# Minibinder design review: a Planctomycetia Knr4/Smi1-like domain-containing protein

Target sequence: MRKLWARIKAALRASAPDRLAVLAGGATPEVIADAETRLGVTLPVDVRESYAVHNGSGDADVLAHRTMGLIDVPLLSLDAVVRDREMWLGWWEDGSFDDRRADPRGPVRAQWWCRGWVPVTWDGGGDHLCIDLDPASGGVSGQVIYFCHEVGPVEVVAPSWRAYLEGYAADLESGRLRFEGGELVALG

Starting minibinder: MKMTREEASEYVLKKHGYDSKKYRYKASLYPSNSGKINVFITVWDENGNYTYLLEKLPAKEVE

Modelled complex:
Amino acid sequence: MRKLWARIKAALRASAPDRLAVLAGGATPEVIADAETRLGVTLPVDVRESYAVHNGSGDADVLAHRTMGLIDVPLLSLDAVVRDREMWLGWWEDGSFDDRRADPRGPVRAQWWCRGWVPVTWDGGGDHLCIDLDPASGGVSGQVIYFCHEVGPVEVVAPSWRAYLEGYAADLESGRLRFEGGELVALG
Amino acid sequence: MKMTREEASEYVLKKHGYDSKKYRYKASLYPSNSGKINVFITVWDENGNYTYLLEKLPAKEVE
Repeated sequence: MRKLWARIKAALRASAPDRLAVLAGGATPEVIADAETRLGVTLPVDVRESYAVHNGSGDADVLAHRTMGLIDVPLLSLDAVVRDREMWLGWWEDGSFDDRRADPRGPVRAQWWCRGWVPVTWDGGGDHLCIDLDPASGGVSGQVIYFCHEVGPVEVVAPSWRAYLEGYAADLESGRLRFEGGELVALG
Repeated sequence: MKMTREEASEYVLKKHGYDSKKYRYKASLYPSNSGKINVFITVWDENGNYTYLLEKLPAKEVE
């Protein structure tokens, strides 16, 4: 995991170095365990290892969403993960979205929120990559899904957090994704 | 008389104790199946922390 983040950071240093300034250090095992207790879940090993390297990026857009258009996004700290998950779960349980229909692609539960979804990124407007710990039939626990605040869950974007980060790092390294004028763009 | 999307956002902010002239926010307004509009707001406080606001308004009251 540390080597994987080093690949991402090397790409950011080359074309968007200002984004590294607010990238947090790793969470301690105690901080991670506290977050798991507050969430009521056990995080996958690759997610725990990732947060042991970096516990959020503040406002720095170090990762990417692609499902509803290409945008660079921050990594949520574990405190922000817990807070955002509590907000969504609260709205789900109080019926705030009972008048909305979720229709995701693939083995994702067709509901607006789920106790097993852990948001780890955000776009500044309520869209998230989530760690899915309760997939629909045919899914994999720990798969990464995209959640859109306007339409609900959309799709599986990777089979694991490690696979998401590997794909992102490879895209930056190959030039399929690059920063131009402070904006993330897809090439060709 | 219908509110603009901006007026609806300002109404929701004010209802939750936020002056839209003092706090940075981002609003998303989208319809629901119940003849209402969801007004979903991300608002940042003075320390840069954010929260979400959600209100449902009758669609007939919003442009």

All structures and changes in binding described here are computed, and none has been confirmed by measurement.

## Across the binder's strands

The first mutant changes binder Pro31 to Trp, Asn38 to Trp, Thr42 to Tyr and Tyr52 to Trp. On the target, Pro31's backbone hydrogen-bonds to Arg100, which Asn38 grazes; Thr42 meets Trp122 and Gly124; and Tyr52 bonds to Asp84 beside Met87 and Trp91. The prediction is a large loss in affinity. No reliable pose emerges, perhaps because so much added bulk cannot fit.

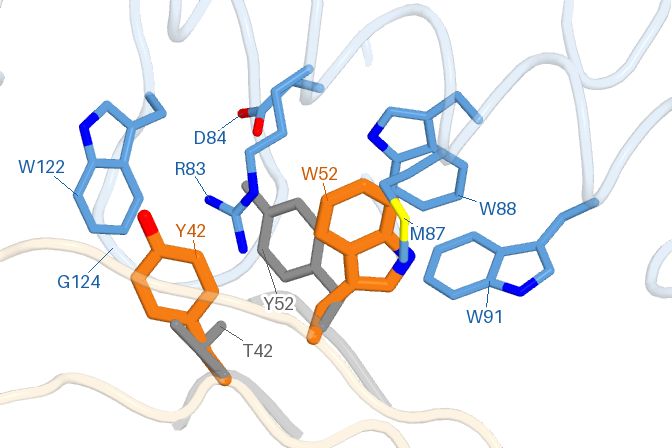
Tyr52 to Trp and Thr42 to Tyr, overlaid on the earlier pose near Asp84, Trp91 and Trp122, with old side chains gray, new ones orange and target residues blue. Here and below, any dashes link polar atoms that lie close in one sampled model; the text counts only contacts that most of the models share.

Again from the starting design, the next mutant takes Ser32 to His, Trp44 to Thr, Leu53 to Glu and Leu54 to Val. Ser32 hydrogen-bonds to target Asp99, Trp44 lies against Trp122, Leu53 has no lasting contact, and Leu54 rests on Trp91 and Phe97. Predicted binding is sharply reduced. The pose is uncertain, but shrinking two hydrophobic contacts may contribute.

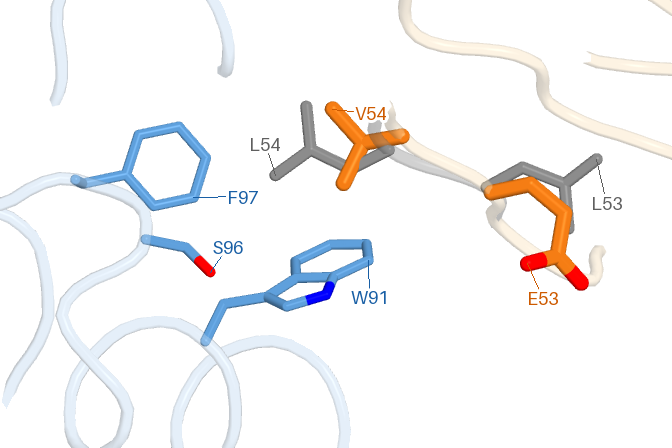
Leu54 to Val and Leu53 to Glu, overlaid on the earlier pose near target Trp91 and Phe97.

Ser28 to Gly and Leu54 to Lys alter a serine that hydrogen-bonds to target His149 and Glu150, and the leucine on Trp91 and Phe97. In the model, this mutant binds far less favorably than the starting design. Its placement is unreliable, though glycine has no hydroxyl to offer and lysine's charge probably suits the aromatic patch poorly.

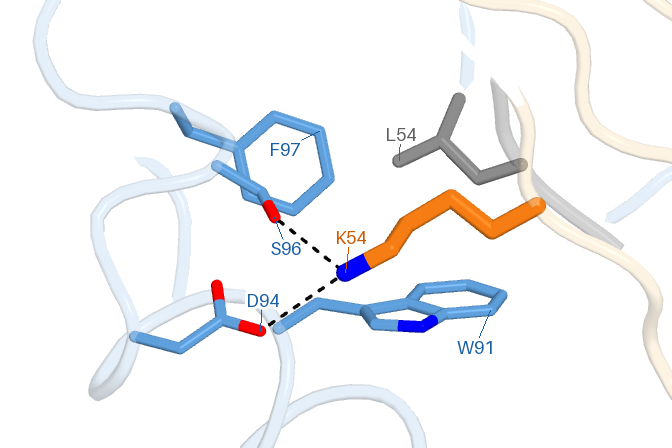
Leu54 to Lys, with target Trp91, Ser96 and Phe97.

## The first strand, near target Gly125 and His149

Lys26 to Arg is paired with Tyr30 to Phe. Lys26 touches target Gly125, while Tyr30 lies along His149 and Glu150 and bonds to the His149 backbone. The calculation gives a gain in affinity, and both substitutions carry forward. Arg26 reaches Asp123 with a salt bridge and a backbone hydrogen bond, while Phe30 trades its hydrogen bond for contact with Phe97. Either could explain the gain.

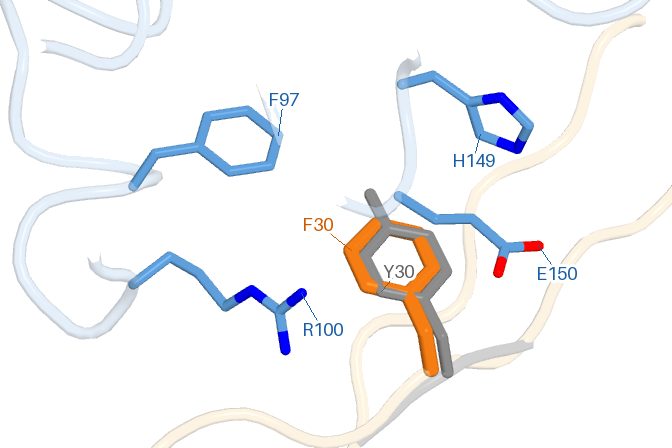
Tyr30 to Phe, with target Phe97, His149 and Glu150.

## The face toward target Asp84, Trp91 and Asp99

Arg26 to His and Tyr52 to Glu replace the partner of target Asp123 and a ring that hydrogen-bonds to Asp84 and Trp122. Binding is predicted to weaken. His26 only brushes Gly124 and Gly125, and Glu52 puts a negative charge beside Asp84. The lost salt bridge and the repulsion probably outweigh a new bond from binder Tyr50 to target Arg83.

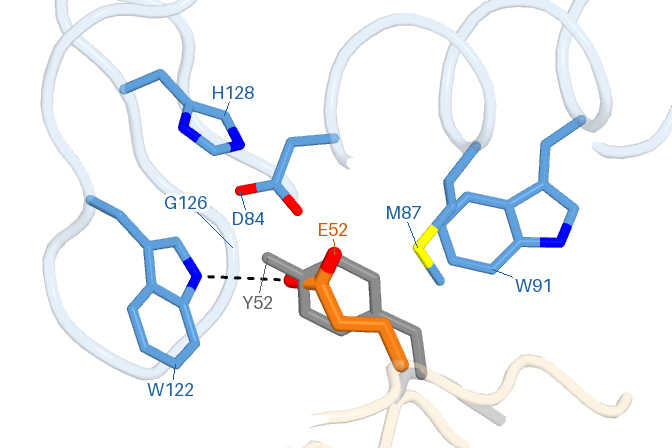
Tyr52 to Glu, with target Asp84, Met87, Trp91 and Trp122.

Ser32 to Gln and Phe40 to Ser change a hydrogen-bond partner of target Asp99 and a ring nestled against Trp88, Trp91 and His149. The modelled mutant binds far less favorably than the best design so far. No dependable pose results, but serine would plausibly leave that aromatic pocket unfilled.

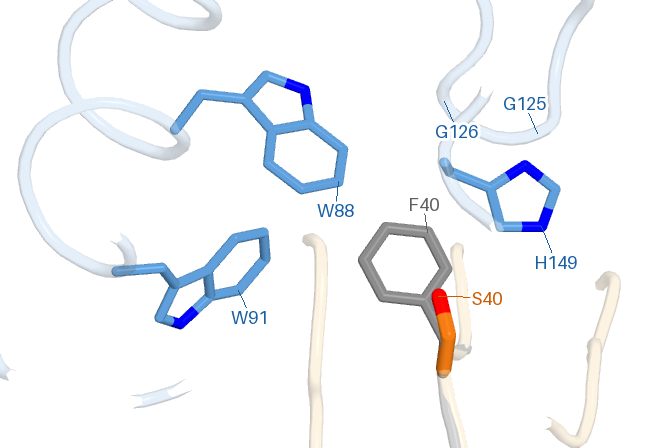
Phe40 to Ser, overlaid on the earlier pose near target Trp88, Trp91 and His149.

Ser32 to Glu and Lys56 to Asn both concern target Asp99, which hydrogen-bonds with the serine and forms a salt bridge with the lysine. Lys56 also bonds to the Ser96 backbone. The computed result is a large loss in affinity. Glu32 pairs with Arg100 but sits close to Asp99, Asn56 hardly reaches Ser96, and binder Arg26 loses its salt bridge. Swapping positive charge for negative near Asp99 is a likely cost.

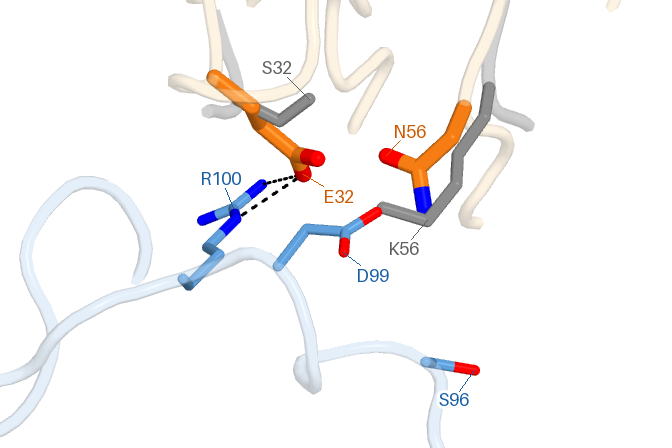
Ser32 to Glu and Lys56 to Asn, with target Ser96, Asp99 and Arg100.

The next mutant combines Phe30 to Met, Asn38 to Leu, Phe40 to Leu and Tyr52 to Arg. The three rings together cover target Trp88, Trp91, Phe97 and His149, while Asn38 skims Arg100. Predicted binding falls steeply. Leu38 gains Phe97 and Arg52 forms a salt bridge with Asp84, but Met30 loses Phe97 and Leu40 loses Trp88. The new contacts apparently cannot replace the aromatic packing.

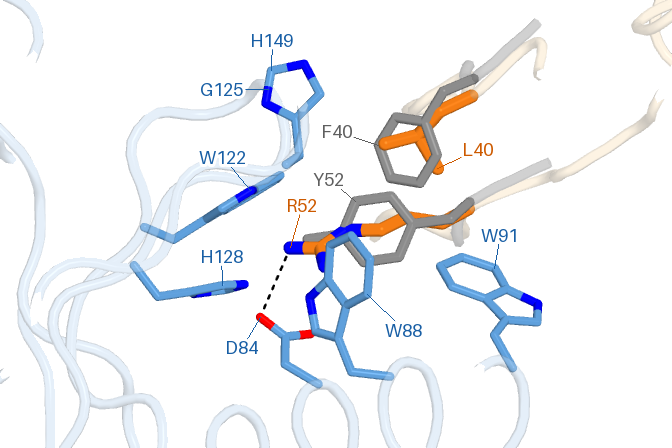
Tyr52 to Arg and Phe40 to Leu, with target Asp84, Trp88, Trp91 and His149.

## Around target Ser96 and Phe97

Leu54 to Phe and Lys56 to Arg enlarge the residue on target Trp91 and Phe97 and the one bridging Ser96 and Asp99. In the model, this mutant binds much less favorably than the best design so far. Phe54 adds contact with Ser96, but Arg56 loses the lysine's polar bonds and binder Phe30 leaves Phe97. Crowding may be responsible.

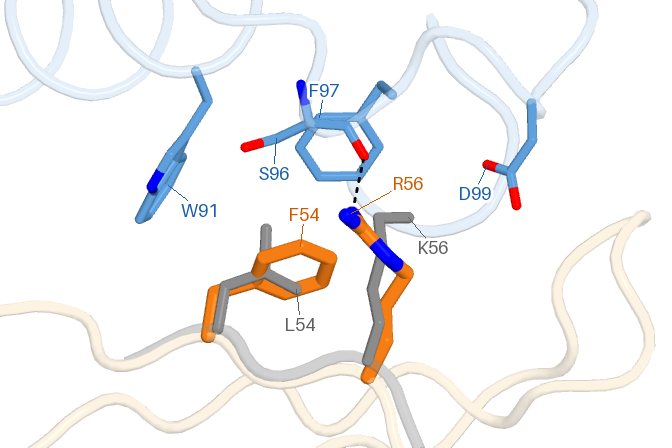
Leu54 to Phe and Lys56 to Arg, with target Trp91, Ser96, Phe97 and Asp99.

Leu54 to Tyr changes only the residue against target Trp91 and Phe97. A loss in affinity is predicted. Tyr54 keeps both contacts and adds a hydrogen bond to the Ser96 backbone, so the contacts do not explain the result. Leucine's shape may simply fit better.

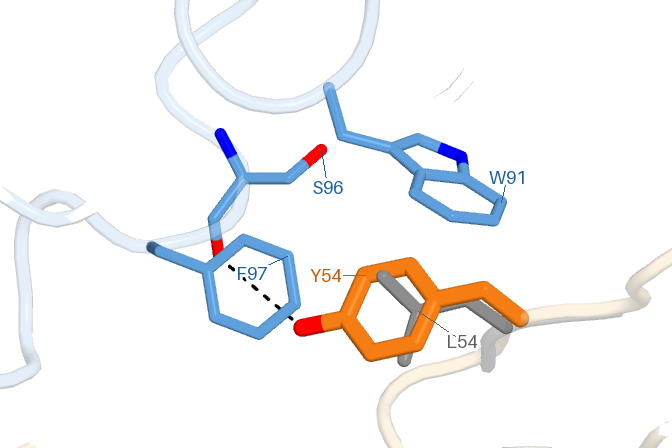
Leu54 to Tyr, with target Trp91, Ser96 and Phe97.

Asn38 to Met, also alone, replaces a residue in only glancing contact with target Arg100. Computed binding improves, and Met38 joins the best design so far. It lies against Phe97, suggesting that a longer, less polar side chain usefully covers more of that ring.

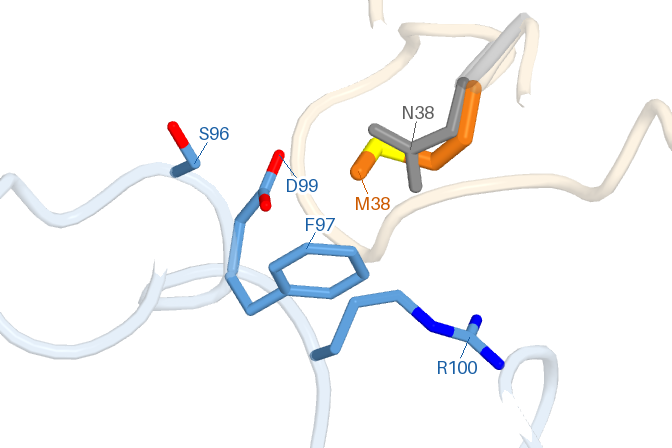
Asn38 to Met, with target Phe97, Asp99 and Arg100.

## From target His149 to Arg83

Ser28 to Asn, Phe40 to Gln, Tyr52 to Arg and Leu54 to Phe come together. Ser28 bonds to target His149 and Glu150, and the other three all touch Trp91. The mutant is modelled to bind far less favorably than the best design so far. Without a trustworthy pose the cause is open, though polar groups may suit the Trp91 surface poorly.

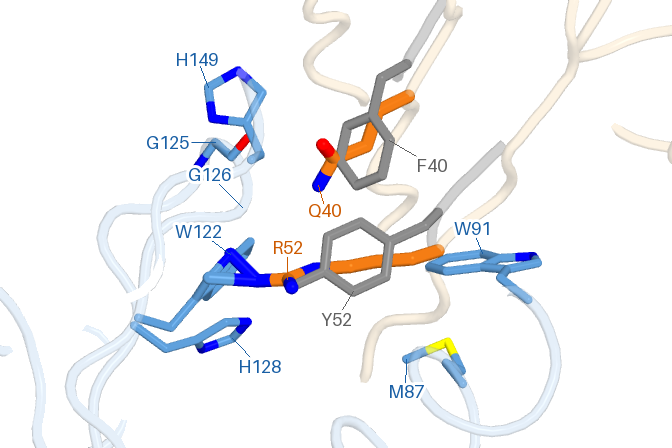
Tyr52 to Arg and Phe40 to Gln, with target Met87, Trp91, Trp122 and His149.

Arg26 to Lys accompanies Tyr50 to Arg. Arg26 holds target Asp123, while Tyr50 lies against Arg83, Asp84 and Trp122 and hydrogen-bonds to Asp84. The prediction is a loss in affinity. Lys26 retains only Gly125, and Arg50 pairs with Asp84 but approaches the like-charged Arg83. Both the lost salt bridge and the repulsion could matter.

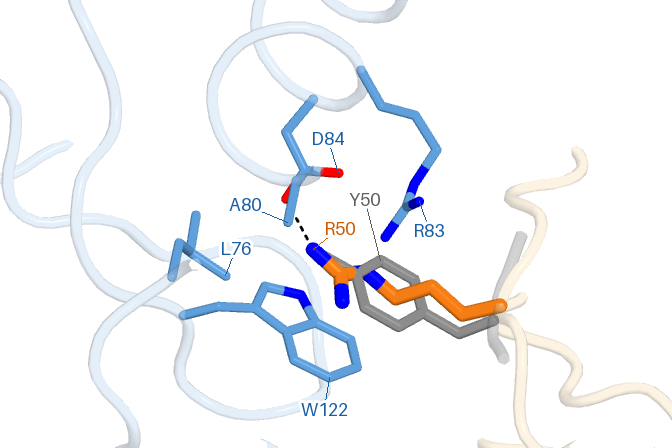
Tyr50 to Arg, with target Arg83, Asp84 and Trp122.

## The target's Asp99 loop and Met87 helix

Asn33 to Leu alters a binder loop residue that hydrogen-bonds to the backbone of target Asp99. Predicted binding is essentially unchanged, and the substitution is not kept. Leu33 preserves the backbone-to-backbone bond and trades the other for contact with Arg100, which suggests the main chain matters most here.

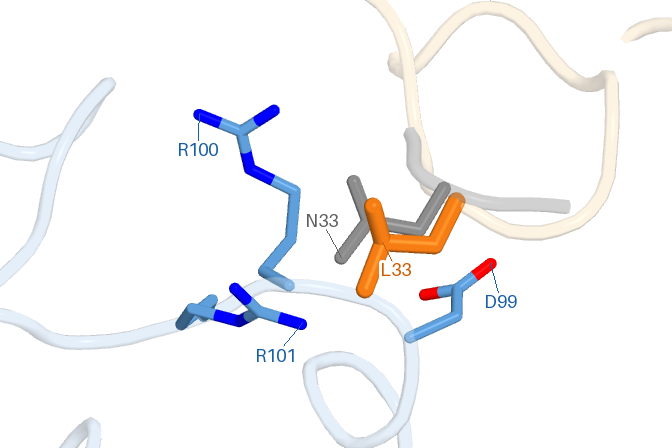
Asn33 to Leu, with target Asp99, Arg100 and Arg101.

Lys56 to Asn, now alone, replaces the lysine that engages target Ser96 and Asp99. In the model, it binds less favorably than the best design so far. Asn56 bonds to Ser96 and Arg100, but the salt bridge is gone, and binder Ser28 and Phe30 lose Glu150 and Phe97 respectively. Both the missing charge and these wider shifts may contribute.

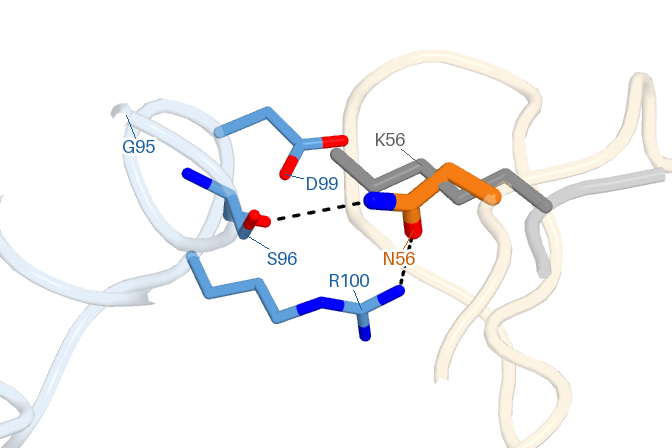
Lys56 to Asn, with target Ser96, Asp99 and Arg100.

Another mutant joins Asn33 to Leu, Met38 to Tyr, Thr51 to Gln and Tyr52 to Ser. On the target, Asn33 holds Asp99, Met38 covers Phe97, Thr51 grazes Met87, and Tyr52 spans Asp84, Met87, Trp91 and Trp122. The calculation gives a gain in affinity, and all four are kept. Tyr38 meets Phe97 and Arg100 and bonds to the Ser96 backbone, while Leu33 and binder Ser34 add backbone bonds to Asp99. Gln51 has no lasting contact, Ser52 keeps only Met87, and binder Lys56 loses its salt bridge. A closer grip on the target loop may outweigh these losses, but no single substitution can be credited.

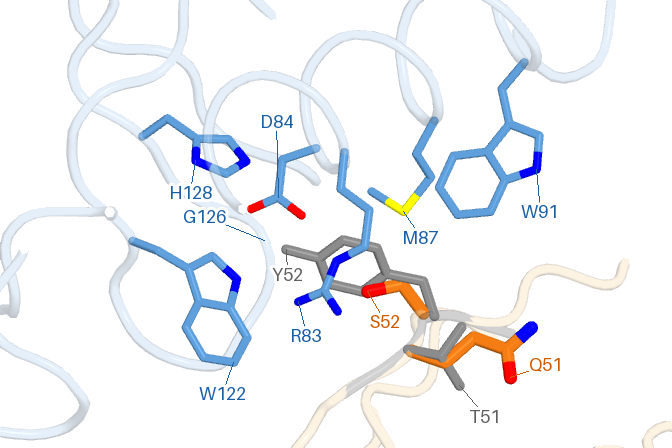
Tyr52 to Ser and Thr51 to Gln, with target Asp84, Met87, Trp91 and Trp122.

## The whole interface

That last mutant is the best overall, with a confidently modelled interface and far better predicted binding than the starting design. It carries Arg26, Phe30, Leu33, Tyr38, Gln51 and Ser52.

Final minibinder: MKMTREEASEYVLKKHGYDSKKYRYRASLFPSLSGKIYVFITVWDENGNYQSLLEKLPAKEVE

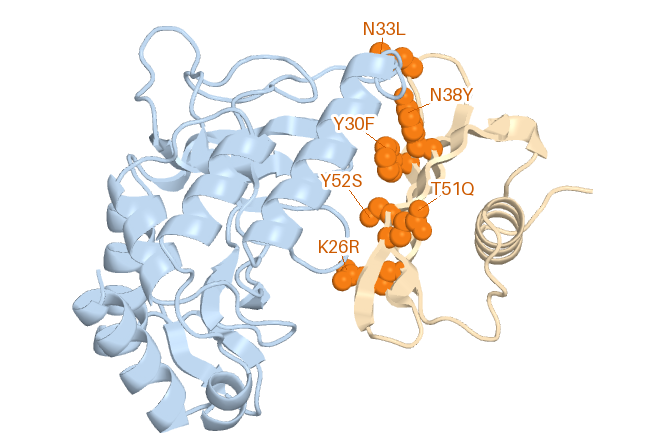
The final complex, with the target pale blue, the binder pale orange and side chains that differ from the start as orange spheres.

The predictions favor hydrophobic cover for the target's aromatic residues: binder Phe40 against Trp88, Trp91 and His149, Leu54 against Trp91 and Phe97, and Trp44 and Tyr50 against Trp122. Phe30 and a long or aromatic residue at binder position 38, Met or Tyr, extend that cover over Phe97. Single substitutions support Leu over Tyr at 54 and Met over Asn at 38, while most other preferences rest on combined changes.

Around this core, the models favor binder Arg26 reaching the target's Asp123 backbone, Ser28 bonding to His149 and Glu150, and Ser32 and Ser34 bonding to Asp99. Position 33 accepts Asn or Leu, and position 52 need not stay aromatic. Lys outperforms Asn at 56, although the final design does without its salt bridge.

The predictions argue against shrinking binder Phe40 or making it polar, replacing Leu54, and placing acids beside target Asp84 or Asp99 or a positive charge beside Arg83. A new salt bridge seems a poor trade when it brings a neighboring repulsion or costs aromatic packing.